A tryptophan on a β-strand stands out at this site on a phage tail protein from Pseudomonadota, a surface that also takes in neighbouring strands, loops and a helical stretch. The binder is an antibody Fv. Nothing here has been measured: structures and outcomes alike are computed predictions.

Target sequence: MQVTGRVFITVKGQRLRSKEGAKLRNFGEVERTGVEADTGVAGYKEATRIPEIECTLIHASDTSLSDLLNIKSENISFDTDTGRSYVLRGAWCTGAFELASGELNVKFQGMKCEEA

Starting design: VH: QVQLVQSGAEVKKPGASVKVSCKASGYTDNAIGNSWVRQAPGQGIEWMGWINLIDGNTNYAQKVQGRVTMTTDRSTSTAYMDLRSLRSDDTAVYYCAREFYLETPDPFDSKTTMVWGQGTTVTVSS VL: DVVMTQSPLSLPVTLGQPASISCRSSQSLDGILGFKKLNWFQQRPGQSPRRLIYKVSNRDSGVPDRFSGSGSGTDFTLKISRVEAEDVGFYYCMQDTYNPDTFGGGTKVEIK

Modelled complex:
Amino acid sequence: MQVTGRVFITVKGQRLRSKEGAKLRNFGEVERTGVEADTGVAGYKEATRIPEIECTLIHASDTSLSDLLNIKSENISFDTDTGRSYVLRGAWCTGAFELASGELNVKFQGMKCEEA
Amino acid sequence: QVQLVQSGAEVKKPGASVKVSCKASGYTDNAIGNSWVRQAPGQGIEWMGWINLIDGNTNYAQKVQGRVTMTTDRSTSTAYMDLRSLRSDDTAVYYCAREFYLETPDPFDSKTTMVWGQGTTVTVSS
Amino acid sequence: DVVMTQSPLSLPVTLGQPASISCRSSQSLDGILGFKKLNWFQQRPGQSPRRLIYKVSNRDSGVPDRFSGSGSGTDFTLKISRVEAEDVGFYYCMQDTYNPDTFGGGTKVEIK
Repeated sequence: MQVTGRVFITVKGQRLRSKEGAKLRNFGEVERTGVEADTGVAGYKEATRIPEIECTLIHASDTSLSDLLNIKSENISFDTDTGRSYVLRGAWCTGAFELASGELNVKFQGMKCEEA
Repeated sequence: QVQLVQSGAEVKKPGASVKVSCKASGYTDNAIGNSWVRQAPGQGIEWMGWINLIDGNTNYAQKVQGRVTMTTDRSTSTAYMDLRSLRSDDTAVYYCAREFYLETPDPFDSKTTMVWGQGTTVTVSS
Repeated sequence: DVVMTQSPLSLPVTLGQPASISCRSSQSLDGILGFKKLNWFQQRPGQSPRRLIYKVSNRDSGVPDRFSGSGSGTDFTLKISRVEAEDVGFYYCMQDTYNPDTFGGGTKVEIK
């Protein structure tokens, strides 16, 4: 799912402001593959696509980057201006980089995503 | 209920490598990450690094950066730590610790639990 | 690296009495995102470490409620409301707000 418009990202009760165009991907999606390995993500050769939030945070600093990169298991809310809310549970930061001064592109992945 | 079983004790010479394994005794799909720490005789605990068990991303302590590689084998629920170019001050008990996601009804409550392996003694002597 | 300093280094305690261990970080653990990832570990004699507390005040699964954590900024405390014989051993604080993760030097708890 991709959301356009204003989106609020909340981590441990602290609301972060992202630019428009934040994305929530792989909500509830399952990928079936012929894998032989046992994984921590999926059972019978079904692989749940890893749910993901990508956003651009504004008013970020160097310490914000360190905080983000050290997220290992947090619940992250993705709240839309249409009143829908989603929670990415057990989320970690998979990457962050500076786009411009004070702007960080951030990607979070998690164990599961559900509508709140 | 999950237990982590580490590989057995190792005696190595300086310059050699060691690979320690850490296997979960039961299957769980809620494992997030695996940390490795070490404890030299009579000393405190030193963090060595962490691996995300889902995406394979790693983060290493600066003191061992360039000498350590952490990997995972999802099919066997096993994490590995390979430490190269061993020195006498690498003599320690090496522990793995694995963090598991726990589901709760509160969307702001990110609950986990941590399970530890029994430790692997690595002795580096000439 | 964030330096974690524990006090006391040795803590003789009386069974049934409260005990308190302090941990101080070299910089505030109040990250810009509001995370205070300060953890407490117990290591009983001859055993692997065990996580007691994570995120300052959350008890790990199976940890008795006589253990509690508190603090903010640079100052953190682990309390044992009533010490039991099985509580002897070493206690370590650890921060994972900032990379790399760093441990305190440990506090030995022993029965007087």

Numbering is sequential along each chain and follows no antibody scheme. At the start, the heavy chain covers target Trp92, Met111, Arg89 and Asn75, the light chain lies against target Asp67 and Asn70, and both reach target Lys72 and Glu74. Each candidate is made from, and compared with, the best design so far, called the reference.

Under heavy-chain D109E and light-chain F35P, predicted affinity probably moves downward. In the reference, heavy-chain Asp109 makes a backbone hydrogen bond with target Asn75, while light-chain Phe35 rests against target Val11, Lys12 and Glu74. The candidate has no reliable pose. Proline may cost CDR-L1 its aromatic packing, but either mutation could be responsible.

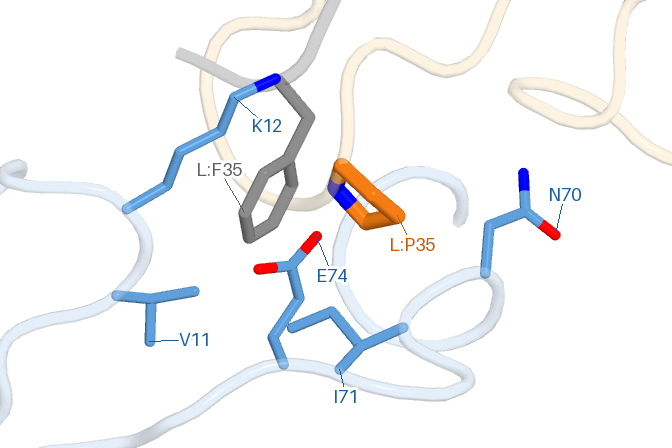
Light-chain F35P near target Val11, Lys12 and Glu74, with the old side chain gray, the new one orange and target residues blue. Only one of the repeated predictions is pictured each time, with dashes for its possible hydrogen bonds; only those that persist from model to model count as bonds in the text.

Light-chain D96R on the binder: predicted binding down against the reference. The CDR-L3 aspartate has a backbone hydrogen bond with target Asn70, and the arginine version cannot be placed confidently. A long, positive side chain plausibly sits badly so near target Lys72.

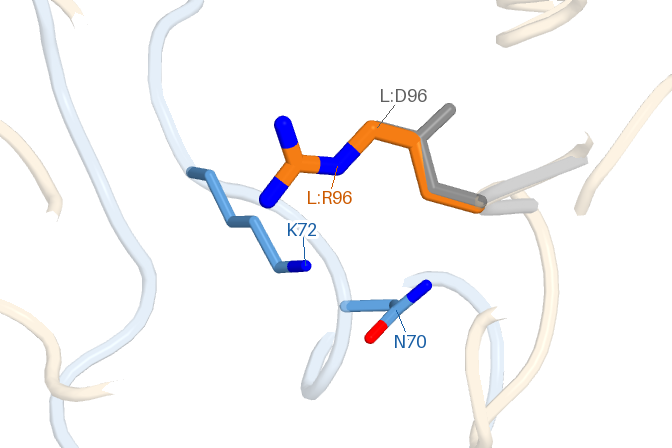
Light-chain D96R laid onto the reference pose, with target Asn70 and Lys72.

The next candidate carries light-chain D101F. Verdict: a predicted loss. This CDR-L3 aspartate forms a salt bridge with target Lys72, which phenylalanine cannot do. The new contacts are uncertain, but the result suggests that the lysine needs its acidic partner.

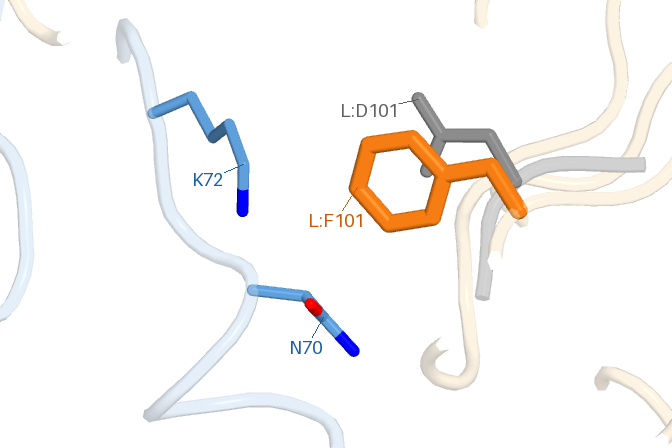
Light-chain D101F beside target Asn70 and Lys72.

With heavy-chain D55Y and light-chain G31E, modelled affinity falls. Heavy-chain Asp55 in CDR-H2 hydrogen-bonds to target Trp92, and light-chain Gly31 grazes target Asp67. No dependable complex emerges. Tyrosine may forfeit the hydrogen bond, or glutamate may repel the target aspartate; the pair does not separate these possibilities.

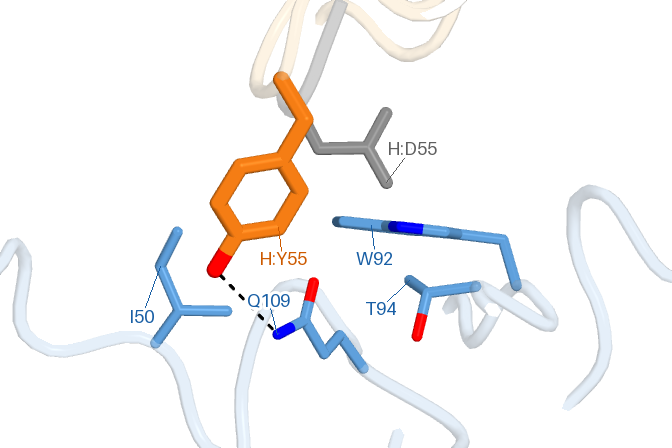
Heavy-chain D55Y with target Ile50, Trp92 and Thr94.

Light-chain K37F: computed binding down from the reference. This CDR-L1 lysine hydrogen-bonds to the backbone of target Asn70. A phenyl ring has no donor to offer, which is a likely cause, although the candidate's pose is unresolved.

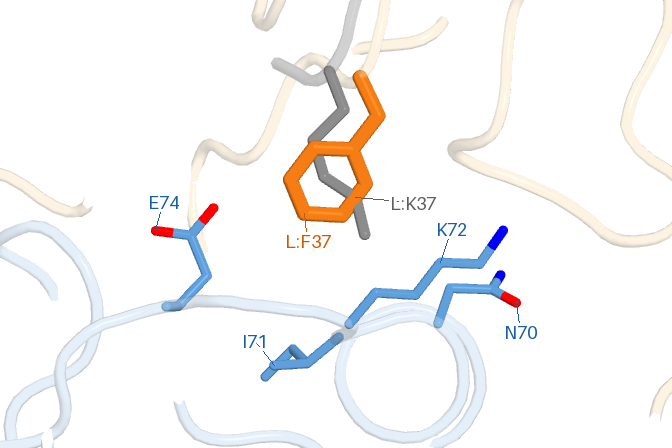
Light-chain K37F near target Asn70, Ile71, Lys72 and Glu74.

For heavy-chain E103W, the predicted verdict is a loss. The CDR-H3 glutamate lies against target Lys112 and forms a salt bridge with it, while also sitting near the like charge of target Glu114. Tryptophan yields no trustworthy pose. The salt bridge seems to be worth more than any relief from repulsion, or the ring may simply be too large.

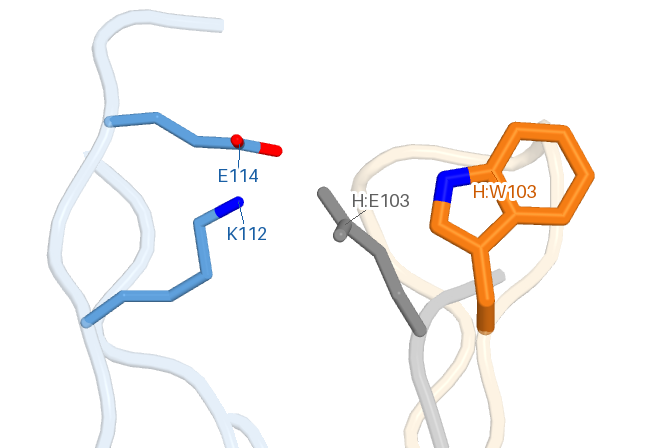
Heavy-chain E103W laid onto the reference pose, with target Lys112 and Glu114.

Under heavy-chain T112S and light-chain N99S, predicted affinity moves sharply upward. Heavy-chain Thr112 only brushes target Ser73, and its replacement keeps no steady contact. Light-chain position 99 goes from skimming target Ser66 and Asn70 to backbone hydrogen bonding with the first and packing against the second. Elsewhere, heavy-chain Ile32 gains target Gly90 and Trp92, while heavy-chain Ser110 stops packing against target Glu74. Smaller side chains may let the loops settle, though neither mutation is isolated. Both carry forward in the new reference.

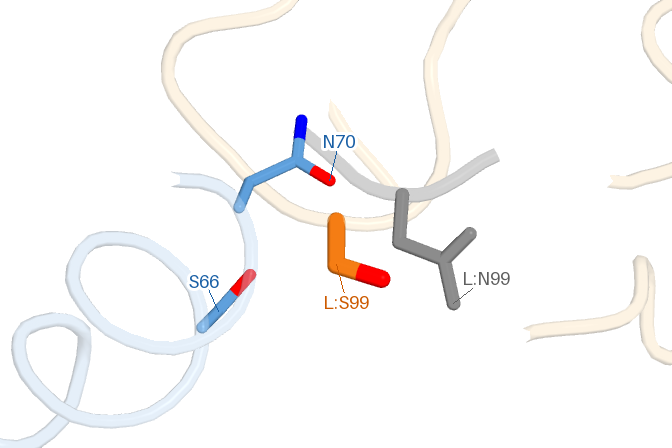
Light-chain N99S with target Ser66 and Asn70.

Heavy-chain F108W and D109N together: expected binding about flat against the reference. Tryptophan leans on target Ser77 as phenylalanine does, and asparagine turns a faint contact with target Asn75 into a backbone hydrogen bond. Heavy-chain Ser110 also picks up target Glu74, and light-chain Leu33 reaches target Leu68. These added contacts bring no clear benefit, so the reference stays.

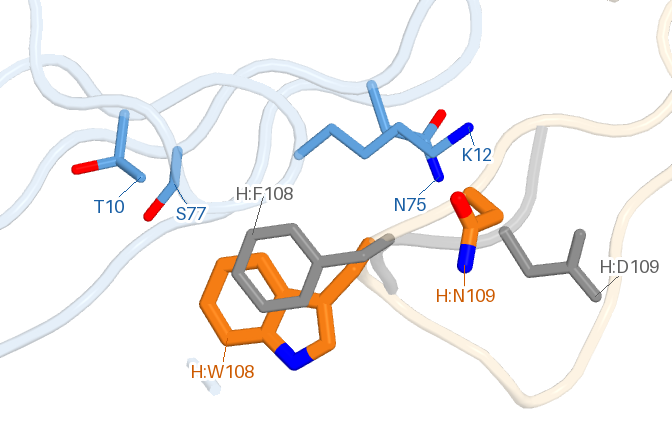
Heavy-chain F108W and D109N with target Thr10, Lys12, Asn75 and Ser77.

Next come heavy-chain Y101K and light-chain L33P. Verdict: a large predicted loss. In the reference, heavy-chain Tyr101 lies over target Gly90, and light-chain Leu33 sits among target Val11, Leu16 and Ile71. The candidate cannot be positioned reliably. Trading a ring for a charge and shortening a hydrophobic anchor could each do harm.

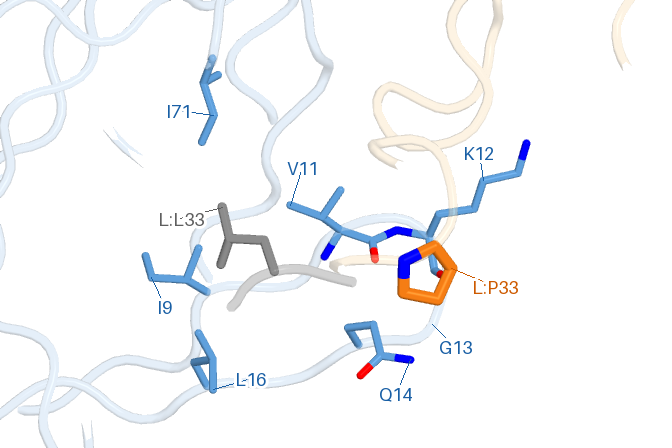
Light-chain L33P laid onto the reference pose, near target Val11, Leu16 and Ile71.

With heavy-chain I32W and light-chain K55F, computed affinity drops steeply. Heavy-chain Ile32 in CDR-H1 fits among target Ser73, Gly90, Trp92 and Met111, and light-chain Lys55 in CDR-L2 forms a salt bridge with target Glu74. Without a credible new pose, crowding by tryptophan and removal of the charge pair both remain possible causes.

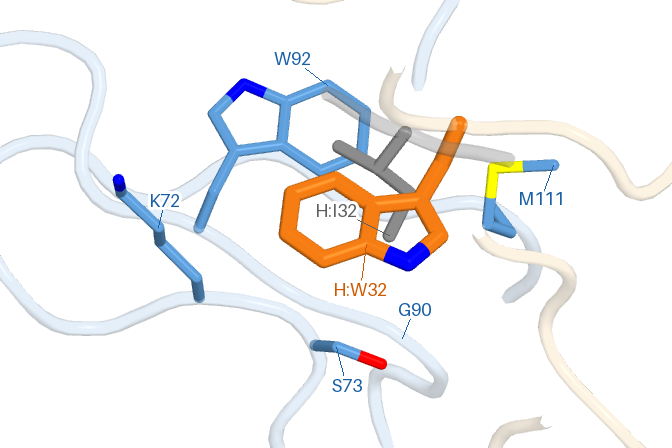
Heavy-chain I32W among target Ser73, Gly90, Trp92 and Met111.

Heavy-chain N59L with light-chain G31H: predicted binding down against the reference. Both positions stay marginal. The leucine grazes target Leu69 and Lys72 as well as the asparagine's neighbour, target Asn70, and the histidine, like glycine, just reaches target Asp67. However, light-chain Ile32 loses its backbone hydrogen bond with target Asp67 and its contact with target Leu68, and light-chain Leu33 leaves target Ile71. Replacing the adjacent glycine may therefore distort CDR-L1.

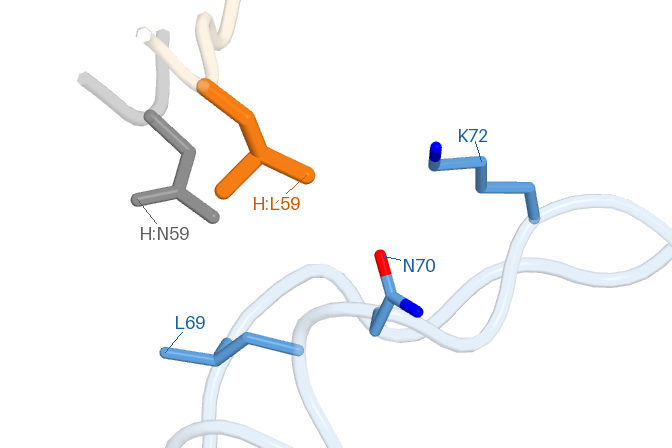
Heavy-chain N59L near target Leu69, Asn70 and Lys72.

For light-chain K36S and S99N, the predicted verdict is a gain. Light-chain position 36 has no steady target contact before or after. The restored light-chain Asn99 keeps a backbone hydrogen bond with target Ser66 but gives up the serine's other contacts. Heavy-chain Tyr101 gains a hydrogen bond to target Arg89, and light-chain Leu33 shifts from target Val11 and Leu16 to target Ile9. The contacts do not clearly explain the improvement. This becomes the reference, differing from the start only by heavy-chain T112S and light-chain K36S, so light-chain Ser99 is not needed for its advantage.

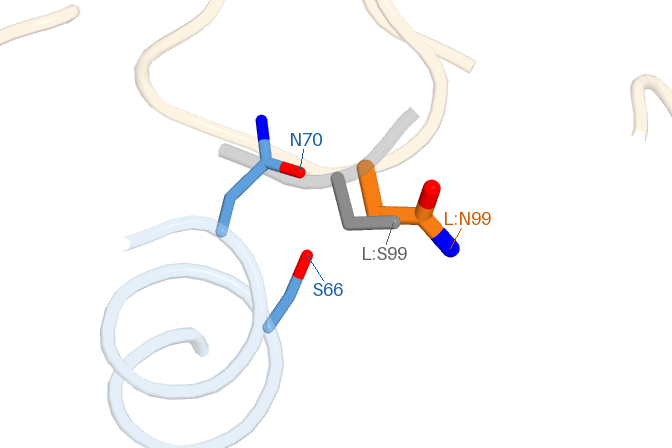
Light-chain S99N with target Ser66 and Asn70.

Under heavy-chain D106Y and light-chain G34F, modelled affinity moves far downward. Heavy-chain Asp106 makes only glancing contact with target Arg89, as light-chain Gly34 does with target Gln14, and the candidate has no settled pose. Such slight contacts explain little; the aromatic rings may instead upset the shapes of their loops.

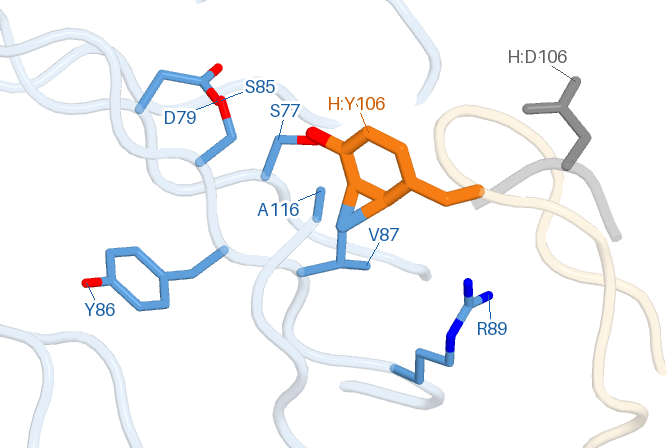
Heavy-chain D106Y near target Ser77, Val87 and Arg89.

Heavy-chain N52V and Y101G: predicted binding far below the reference. Valine packs against target Trp92, which the asparagine hardly reaches. Glycine, however, gives up the tyrosine's hydrogen bonds to target Asn75 and Arg89 and its packing against target Arg89 and Gly90. Heavy-chain Thr104 also loses its backbone hydrogen bond with target Arg89, and heavy-chain Ile32 and light-chain Leu33 shed some packing. The missing tyrosine is the likelier cause, though it is not tested alone.

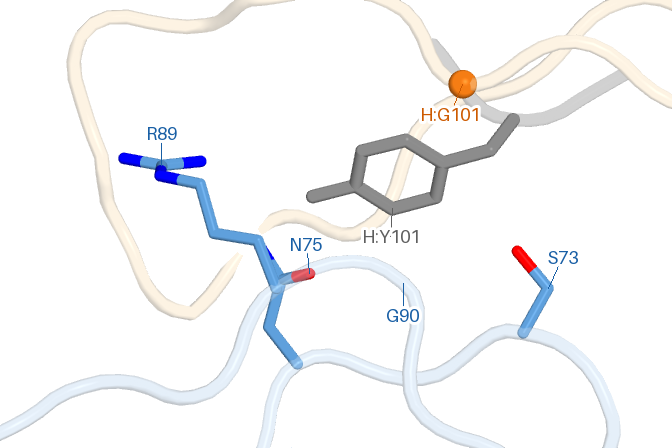
Heavy-chain Y101G with target Asn75, Arg89 and Gly90.

Another candidate combines heavy-chain Y101L and light-chain I32P. Verdict: a large predicted loss. Leucine lacks the ring and hydroxyl that the tyrosine presents around target Arg89. Light-chain Ile32 contacts target Leu16, Asp67 and Leu68 and has a backbone hydrogen bond with that aspartate, which proline, lacking an amide hydrogen, may break. The pose is too uncertain to tell which matters more.

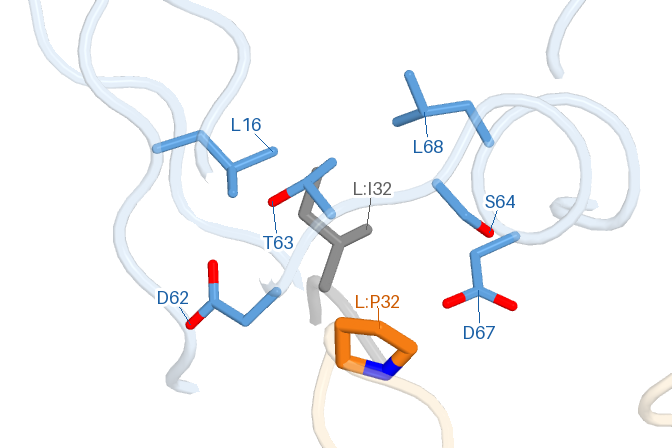
Light-chain I32P near target Leu16, Asp67 and Leu68.

Under heavy-chain I54Q, predicted affinity moves upward. In the reference this CDR-H2 isoleucine packs only against target Trp92, whereas glutamine also reaches target Met111. Heavy-chain Asp55 regains its hydrogen bond to target Trp92, and heavy-chain Tyr101 regains target Met111. Heavy-chain Ile32 trades target Gly90 and Trp92 for target Lys72, and heavy-chain Phe108 leaves target Thr10. A longer, flexible side chain with a polar tip may fit better beside the tryptophan. The mutation is kept.

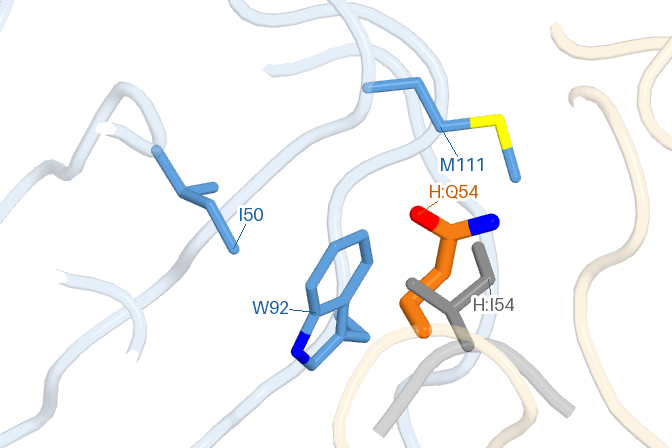
Heavy-chain I54Q with target Ile50, Trp92 and Met111.

The best design overall carries heavy-chain I54Q and T112S and light-chain K36S. It is predicted to bind far better than the start, with a confidently modelled interface.

Final design: VH: QVQLVQSGAEVKKPGASVKVSCKASGYTDNAIGNSWVRQAPGQGIEWMGWINLQDGNTNYAQKVQGRVTMTTDRSTSTAYMDLRSLRSDDTAVYYCAREFYLETPDPFDSKSTMVWGQGTTVTVSS VL: DVVMTQSPLSLPVTLGQPASISCRSSQSLDGILGFSKLNWFQQRPGQSPRRLIYKVSNRDSGVPDRFSGSGSGTDFTLKISRVEAEDVGFYYCMQDTYNPDTFGGGTKVEIK

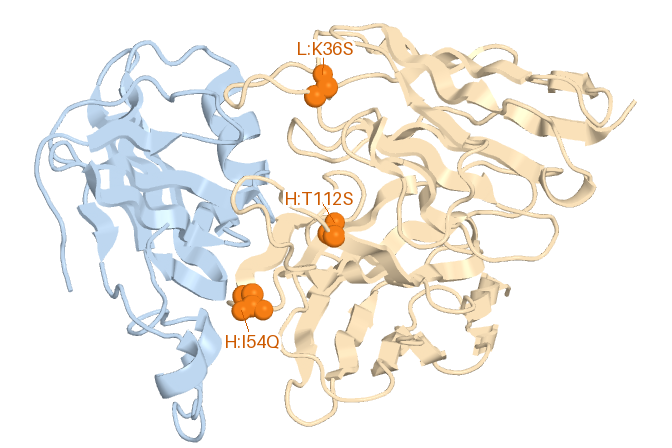
The whole final complex, with the target pale blue, the binder pale orange and side chains that differ from the start as orange spheres.

The predictions favor a binder that answers this target's charges and backbone. Single mutations support an acid at light-chain 101 for target Lys72, an acid at heavy-chain 103 for target Lys112, and light-chain Lys37 and Asp96 around target Asn70. Paired mutations suggest, less directly, keeping light-chain Lys55 opposite target Glu74 and heavy-chain Asp55 beside target Trp92.

For packing, they favor tyrosine at heavy-chain 101 over target Arg89 and Gly90, isoleucine at heavy-chain 32, and the hydrophobic light-chain Ile32, Leu33 and Phe35, again on paired evidence. Heavy-chain Trp50 and light-chain Tyr98 also line the interface but are untested. Glutamine is preferred to isoleucine at heavy-chain 54, and the other retained mutations place small serines just outside the contact surface. The changes to avoid are aromatic rings in place of charged partners, prolines in CDR-L1, and larger residues at that loop's glycines.